# Minibinder mutants against a Caudoviricetes helix-turn-helix protein

The target is a helix-turn-helix DNA binding domain protein from Caudoviricetes.

Target sequence: MNDPAIEAAYRYRQQQYPNADGLVGVAREALKPVRGVHERWAARYADRYSGGALLIKALLDELAPLLYTSEELES

Starting binder, the first template: PSAQEVQEAFVLDLLDIFEAAAEEAKRIVRESGSERSPVFIAVLENVLRRIRERKADPARIVRSSPGFGAPLEEIAAAYRDFLQ

Co-folded model of the target and the binder:
């Protein structure tokens, strides 16, 4: 699994709560406020291409795998 | 300040925004009283750790940016716009 937030939830769950819960949904719910910030800044710079805007977009792309599943990023 | 110094400050400020958002999310989870709070906190702590790793070396992100090498005035204008 290449989704770090989901992996962290699995490791925690296996240590504390070994029975199955909706861990993907739990990770998504926990990250919702942070994903909102990411979405807002991505939208603000989506149609800008200055060197500064490219820096912001590069950072947002660096952070996206921490916040979204690989499947979500492919859409 | 040099173009690189401005770019690094820019990266750090954006990472601060994400760090603050993750800390606020932790506060909300703790106040909720949910049975799932420990799992939510673990997810958020992992994100915070990874954000903080990136804050320790902002120059790496700057150097890998497609806009690396842009004129100082272009970078500074974008940063001033960001700060508003």
């Amino acid at each position: 699994m290449n989704d770090p937030a989901i992996e962290a939830a699995y490791r925690y769950r296996q240590q504390q709560y070994p029975n199955a819960d909706g861990l993907v949904g739990v990770a998504r719910e926990a990250l919702k406020p942070v994903r909102g910030v990411h979405e807002r800044w991505a939208a603000r710079y989506a149609d800008r291409y200055s060197g500064g805007a490219l820096l912001i977009k590069a950072l947002l792309d660096e952070l996206a795998p921490l916040l979204y599943t690989s499947e979500e990023l492919e859409s | 300040p040099s173009a690189q110094e401005v770019q690094e400050a820019f990266v750090l400020d954006l990472l601060d925004i994400f760090e603050a958002a993750a800390e606020e999310a932790k506060r909300i989870v703790r106040e909720s009283g949910s049975e799932r709070s420990p799992v939510f906190i673990a997810v958020l702590e992992n994100v915070l750790r990874r954000i903080r790793e990136r804050k320790a070396d902002p120059a790496r992100i700057v150097r890998s940016s497609p806009g690396f090498g842009a004129p100082l005035e272009e970078i500074a204008a974008a940063y001033r716009d960001f700060l508003q």

All structures and binding outcomes here are computational estimates, and none has been measured.

1. What does Ser65Asp do to a binder loop whose serine rests against target Leu55? It is predicted to weaken binding, so the template stays. Aspartate still meets Leu55, but binder Leu14 and Ile75 lose touch with target Ile56 and Gly51, respectively. A charge is probably unwelcome beside this nonpolar patch.

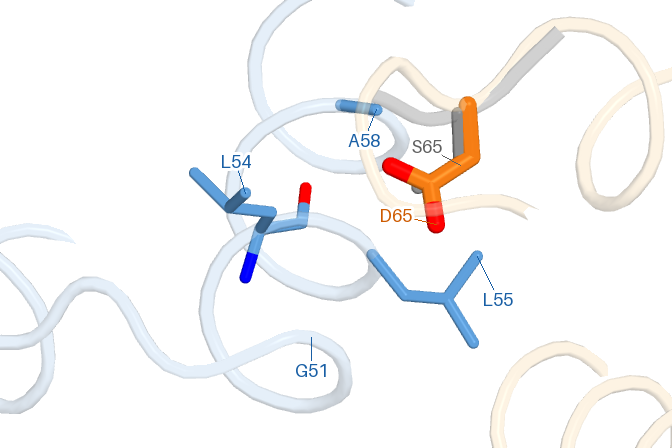
Ser65Asp, with the old side chain gray, the new one orange, and target Gly51, Leu54, Leu55 and Ala58 blue. Dashes in these pictures mark polar contacts in a single prediction; the discussion ignores those that don't recur across predictions.

2. Val47, in the binder's second helix, lies against target Leu31; how does Val47Arg fare? Predicted binding weakens greatly, and valine stays. The mutant cannot be placed reliably on the target, so its contacts are unknown. A long, charged side chain likely fits poorly in this hydrophobic space.

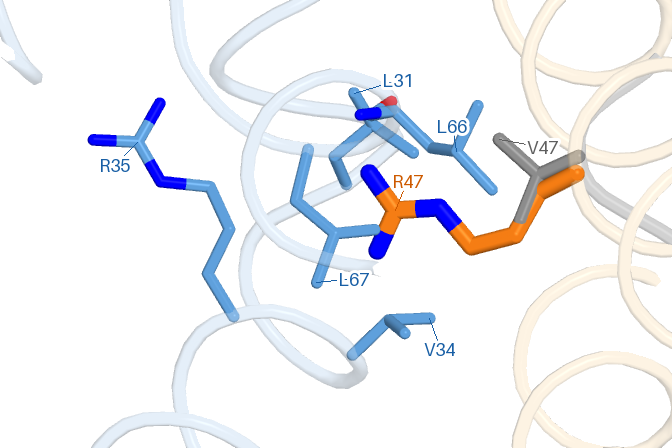
Val47Arg overlaid on the template's pose, with target Leu31, Val34, Arg35, Leu66 and Leu67.

3. What follows from Leu15Phe in the binder's first helix, where leucine touches target Leu59 and Leu63? Predicted binding is about the same, and the template is kept. The ring reaches the same two leucines while nearby contacts shuffle, suggesting that either hydrophobic side chain serves.

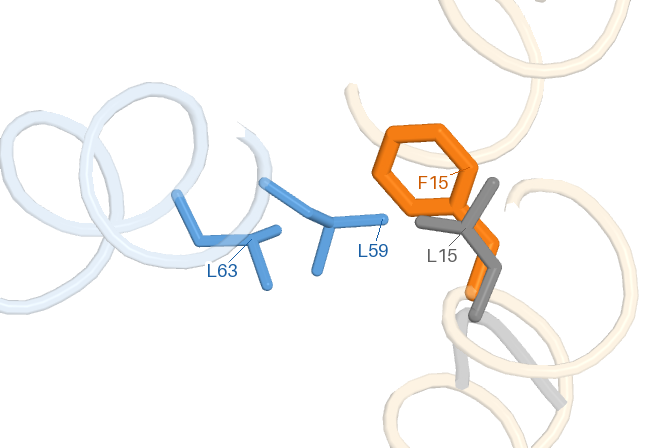
Leu15Phe beside target Leu59 and Leu63.

4. Binder Phe40, in the second helix, covers target Val26, Glu29 and Ala30; what does Phe40Tyr change? Modelled binding hardly moves, so phenylalanine stays. Tyrosine keeps those contacts and adds a hydrogen bond to Glu29, which may merely replace bonds to water.

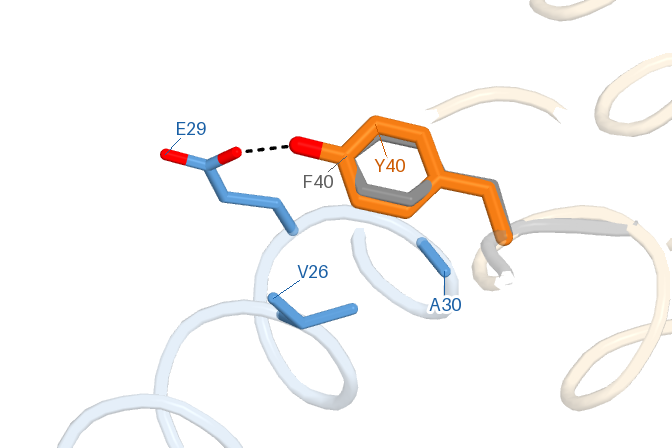
Phe40Tyr with target Val26, Glu29 and Ala30.

5. How does Phe10Val affect the binder's first helix, where the ring meets target Leu55 and Ile56? It is predicted to strengthen binding, and this mutant becomes the template. Valine keeps both partners, binder Val11 gains target Leu59, and binder Leu14 trades target Ile56 for Leu60. The smaller side chain may let the helix settle more comfortably.

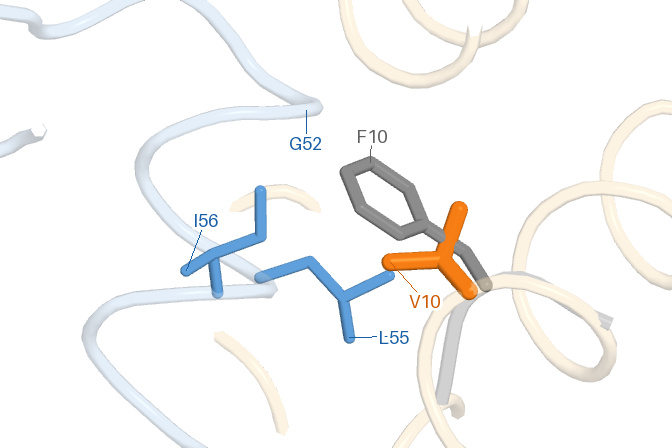
Phe10Val near target Gly52, Leu55 and Ile56.

6. One turn earlier, binder Gln7 leans on target Leu55; what comes of Gln7Met? Binding is predicted to stay level, and the mutation is not kept. Methionine also touches Leu55, so a flexible chain of similar size seems to do the same job.

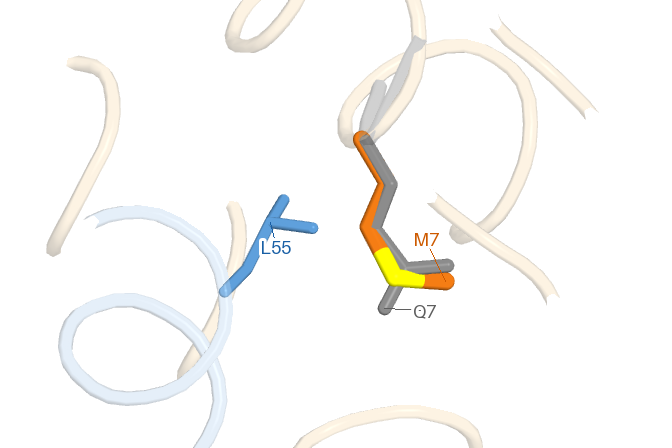
Gln7Met beside target Leu55.

7. What about Phe40Arg/Arg50Trp in the binder's second helix, where Phe40 touches target Val26, Glu29 and Ala30, and Arg50 touches target Leu66? The pair strengthens predicted binding and is carried into the template. Arg40 retains Val26 and Ala30 and forms a salt bridge with Glu29, while Trp50 spreads over target Glu62, Leu63 and Leu66. Either the charge pair or the broad ring could be responsible; this mutant alone cannot separate them.

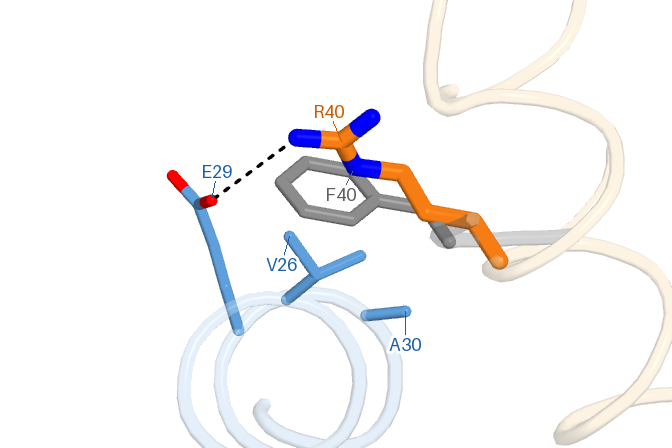
Phe40Arg with target Val26, Glu29 and Ala30.

8. In the binder's first helix, Val10 contacts target Leu55 and Ile56, and Ala21 contacts target Val34; how does Val10Ala/Ala21Val turn out? It is predicted to weaken binding sharply, and both mutations are dropped. Ala10 makes no consistent contact, Val21 meets target Pro33, Val34 and Val37, and binder Leu14 loses target Trp41. Lost packing at position 10, crowding at 21, or both could be the cause.

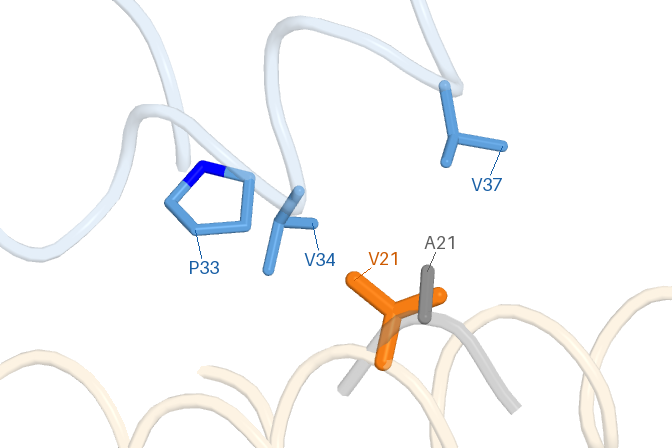
Ala21Val with target Pro33, Val34 and Val37.

9. What does Glu74Asp/Phe82Met do in the binder's fourth helix, where Glu74 hydrogen-bonds to the backbone of target Gly51 and Phe82 lies against target Trp41? Predicted binding is essentially unchanged, and the template stands. Asp74 only grazes target Ser50, Gly51 and Gly52, while Met82 keeps Trp41. Neither the hydrogen bond nor the ring appears essential, although opposing effects could cancel.

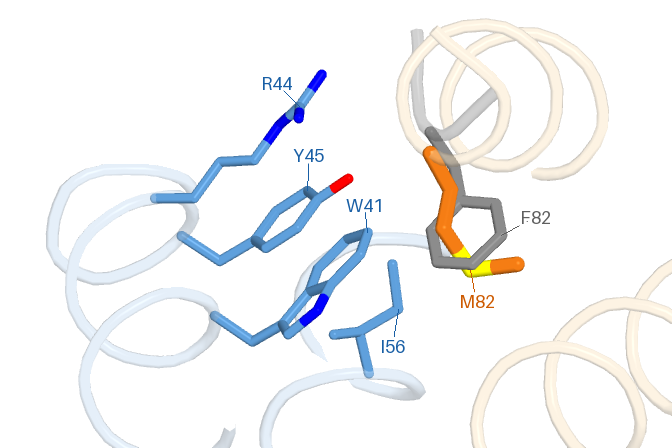
Phe82Met among target Trp41, Arg44, Tyr45 and Ile56.

10. Back at binder Gln7, which touches target Leu55, what is the effect of Gln7Phe? Modelled binding weakens, so glutamine remains. The ring still contacts Leu55, but binder Ile75 loses target Gly51. Since methionine is tolerated, the difficulty probably lies in the ring's rigid bulk.

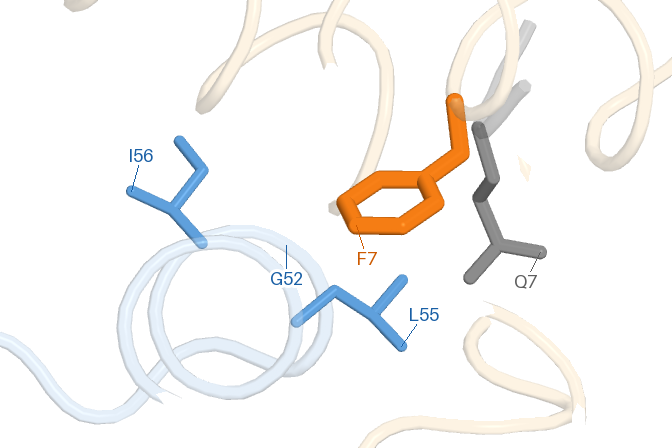
Gln7Phe near target Gly52, Leu55 and Ile56.

11. Binder Val10 sits against target Leu55 and Ile56; how does Val10Phe behave in the current template? It is predicted to weaken binding, and valine is retained. Phenylalanine touches both residues and adds target Gly52. As mutant 5 also suggests, a compact fit seems to matter more here than added contact.

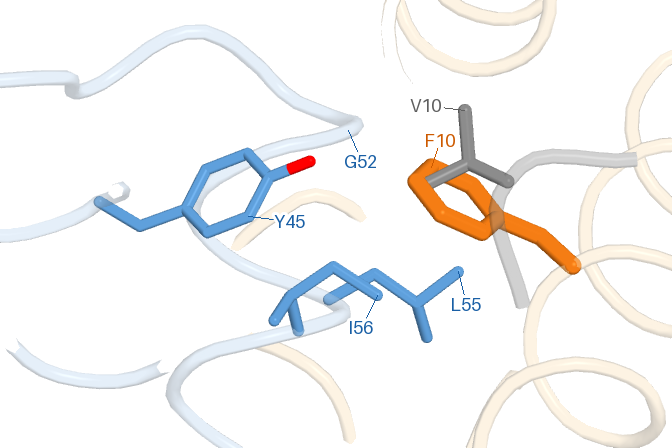
Val10Phe with target Tyr45, Gly52, Leu55 and Ile56.

12. Ala22, in the binder's first helix, only brushes target Val34; what happens with Ala22Tyr? Binding is predicted to weaken greatly, leaving the template as it is. No dependable bound arrangement emerges. The large ring may have no room, either against the target or within the binder's own fold.

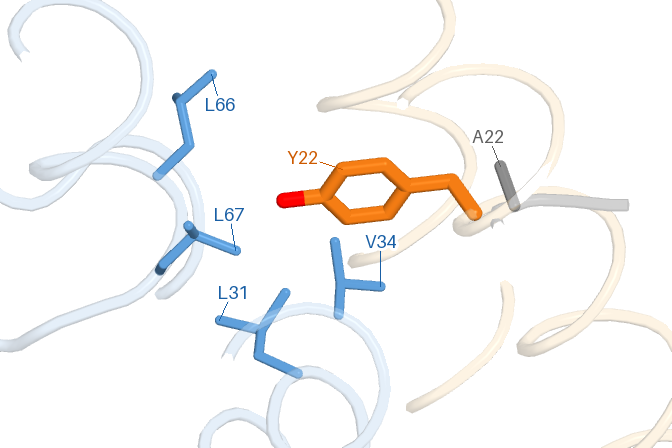
Ala22Tyr with target Leu31, Val34, Leu66 and Leu67.

13. What does Arg40Phe do, given that binder Arg40 touches target Val26 and Ala30 and forms a salt bridge with Glu29? It strengthens predicted binding and gives the new template. Phe40 covers target Val26, Ala27 and Ala30. Nearby, binder Val29 takes over target Ala30 from binder Leu44, and binder Val43 takes over target Leu23 from binder Val39. This largely nonpolar patch apparently prefers a ring to a charge pair. The mutant also differs from mutant 5 only by Arg50Trp, which credits the gain in mutant 7 to tryptophan.

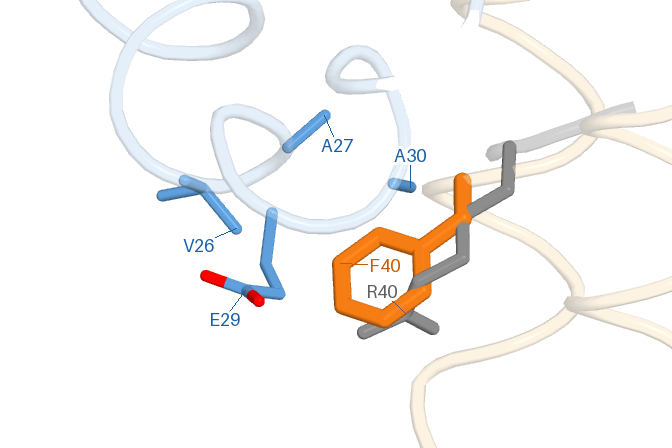
Arg40Phe with target Val26, Ala27, Glu29 and Ala30.

14. Glu53, in the binder's second helix, has no regular partner on the target; how does Glu53Ile fare? Computed binding stays about the same, and glutamate is kept. Isoleucine finds no steady partner either, although binder Ile61 gains target Glu62 and binder Val62 gains target Leu55. Position 53 probably lies outside the main interface.

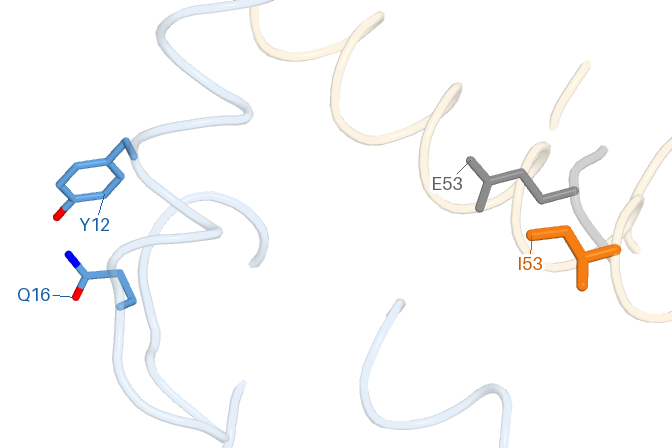
Glu53Ile with target Tyr12 and Gln16.

15. What results from Phe18Leu in the binder's first helix, where the ring contacts target Val34, Val37, His38, Leu59, Leu60 and Leu63? Predicted binding weakens sharply, so phenylalanine stays. Leucine reaches only target Val37, Trp41 and Leu63, and contacts shift elsewhere, with binder Val10 losing target Leu55 and binder Val47 losing target Leu67. The ring likely fills a pocket between target helices and helps seat the whole binder.

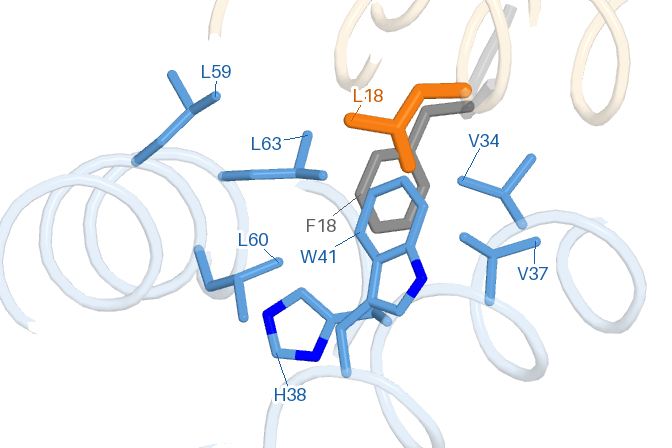
Phe18Leu among target Val34, Val37, His38, Trp41, Leu59, Leu60 and Leu63.

16. Binder Arg49, in the second helix, has no lasting target contact, while binder Glu74 touches target Ser50 and hydrogen-bonds to the Gly51 backbone; what does Arg49Leu/Glu74Leu do? It is predicted to weaken binding and is set aside. Neither leucine engages the target consistently. Losing the Glu74 contacts may contribute, but mutant 9 tolerates losing the hydrogen bond, and an effect of Arg49Leu cannot be excluded.

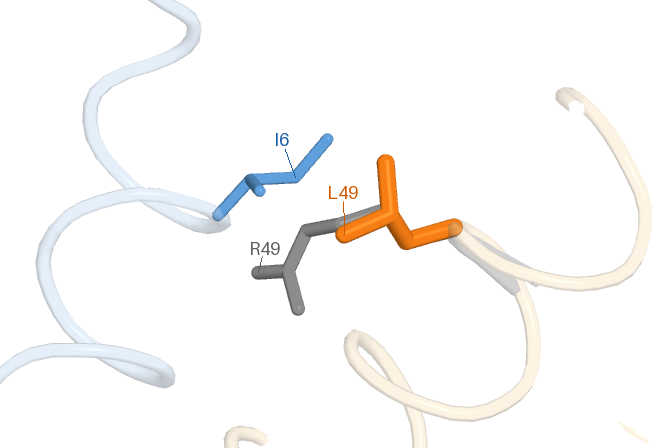
Arg49Leu with target Ile6, the template overlaid on the mutant's pose.

The best design overall is mutant 13, which differs from the start by Phe10Val/Arg50Trp. Its interface is modelled with confidence, and it is predicted to bind far more strongly than the starting binder.

Final sequence: PSAQEVQEAVVLDLLDIFEAAAEEAKRIVRESGSERSPVFIAVLENVLRWIRERKADPARIVRSSPGFGAPLEEIAAAYRDFLQ

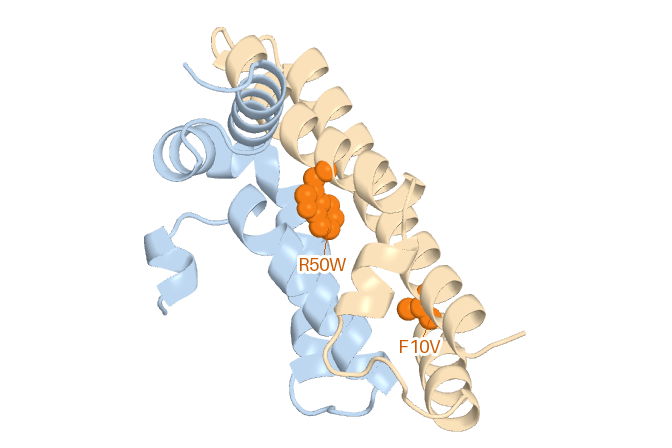
The final complex, with the target pale blue, the binder pale orange, and the side chains of Phe10Val/Arg50Trp as orange spheres.

For this target, the predictions favor a mostly hydrophobic binder face with side chains sized to each site. Aromatic rings suit three positions: Phe18 in the pocket lined by target Val37, His38, Leu60 and Leu63; Trp50 across target Tyr17, Leu59, Glu62, Leu63 and Leu66; and Phe40, or tyrosine, over target Val26 and Ala30. Compact valine is favored at binder positions 10 and 47, alanine at 22, and a flexible glutamine or methionine at 7. Binder position 15 accepts leucine or phenylalanine. The final model also has salt bridges from binder Arg54 to target Glu62 and from binder Asp81 to target Arg44 and Arg48, though no mutant tests them.

On the binder, the predictions disfavor rings at 7, 10 and 22, shrinking Phe18 to leucine, arginine at 40 or 47, and aspartate at 65. They also suggest that an extra contact, hydrogen bond or salt bridge is worth less on this surface than a well-fitting nonpolar side chain.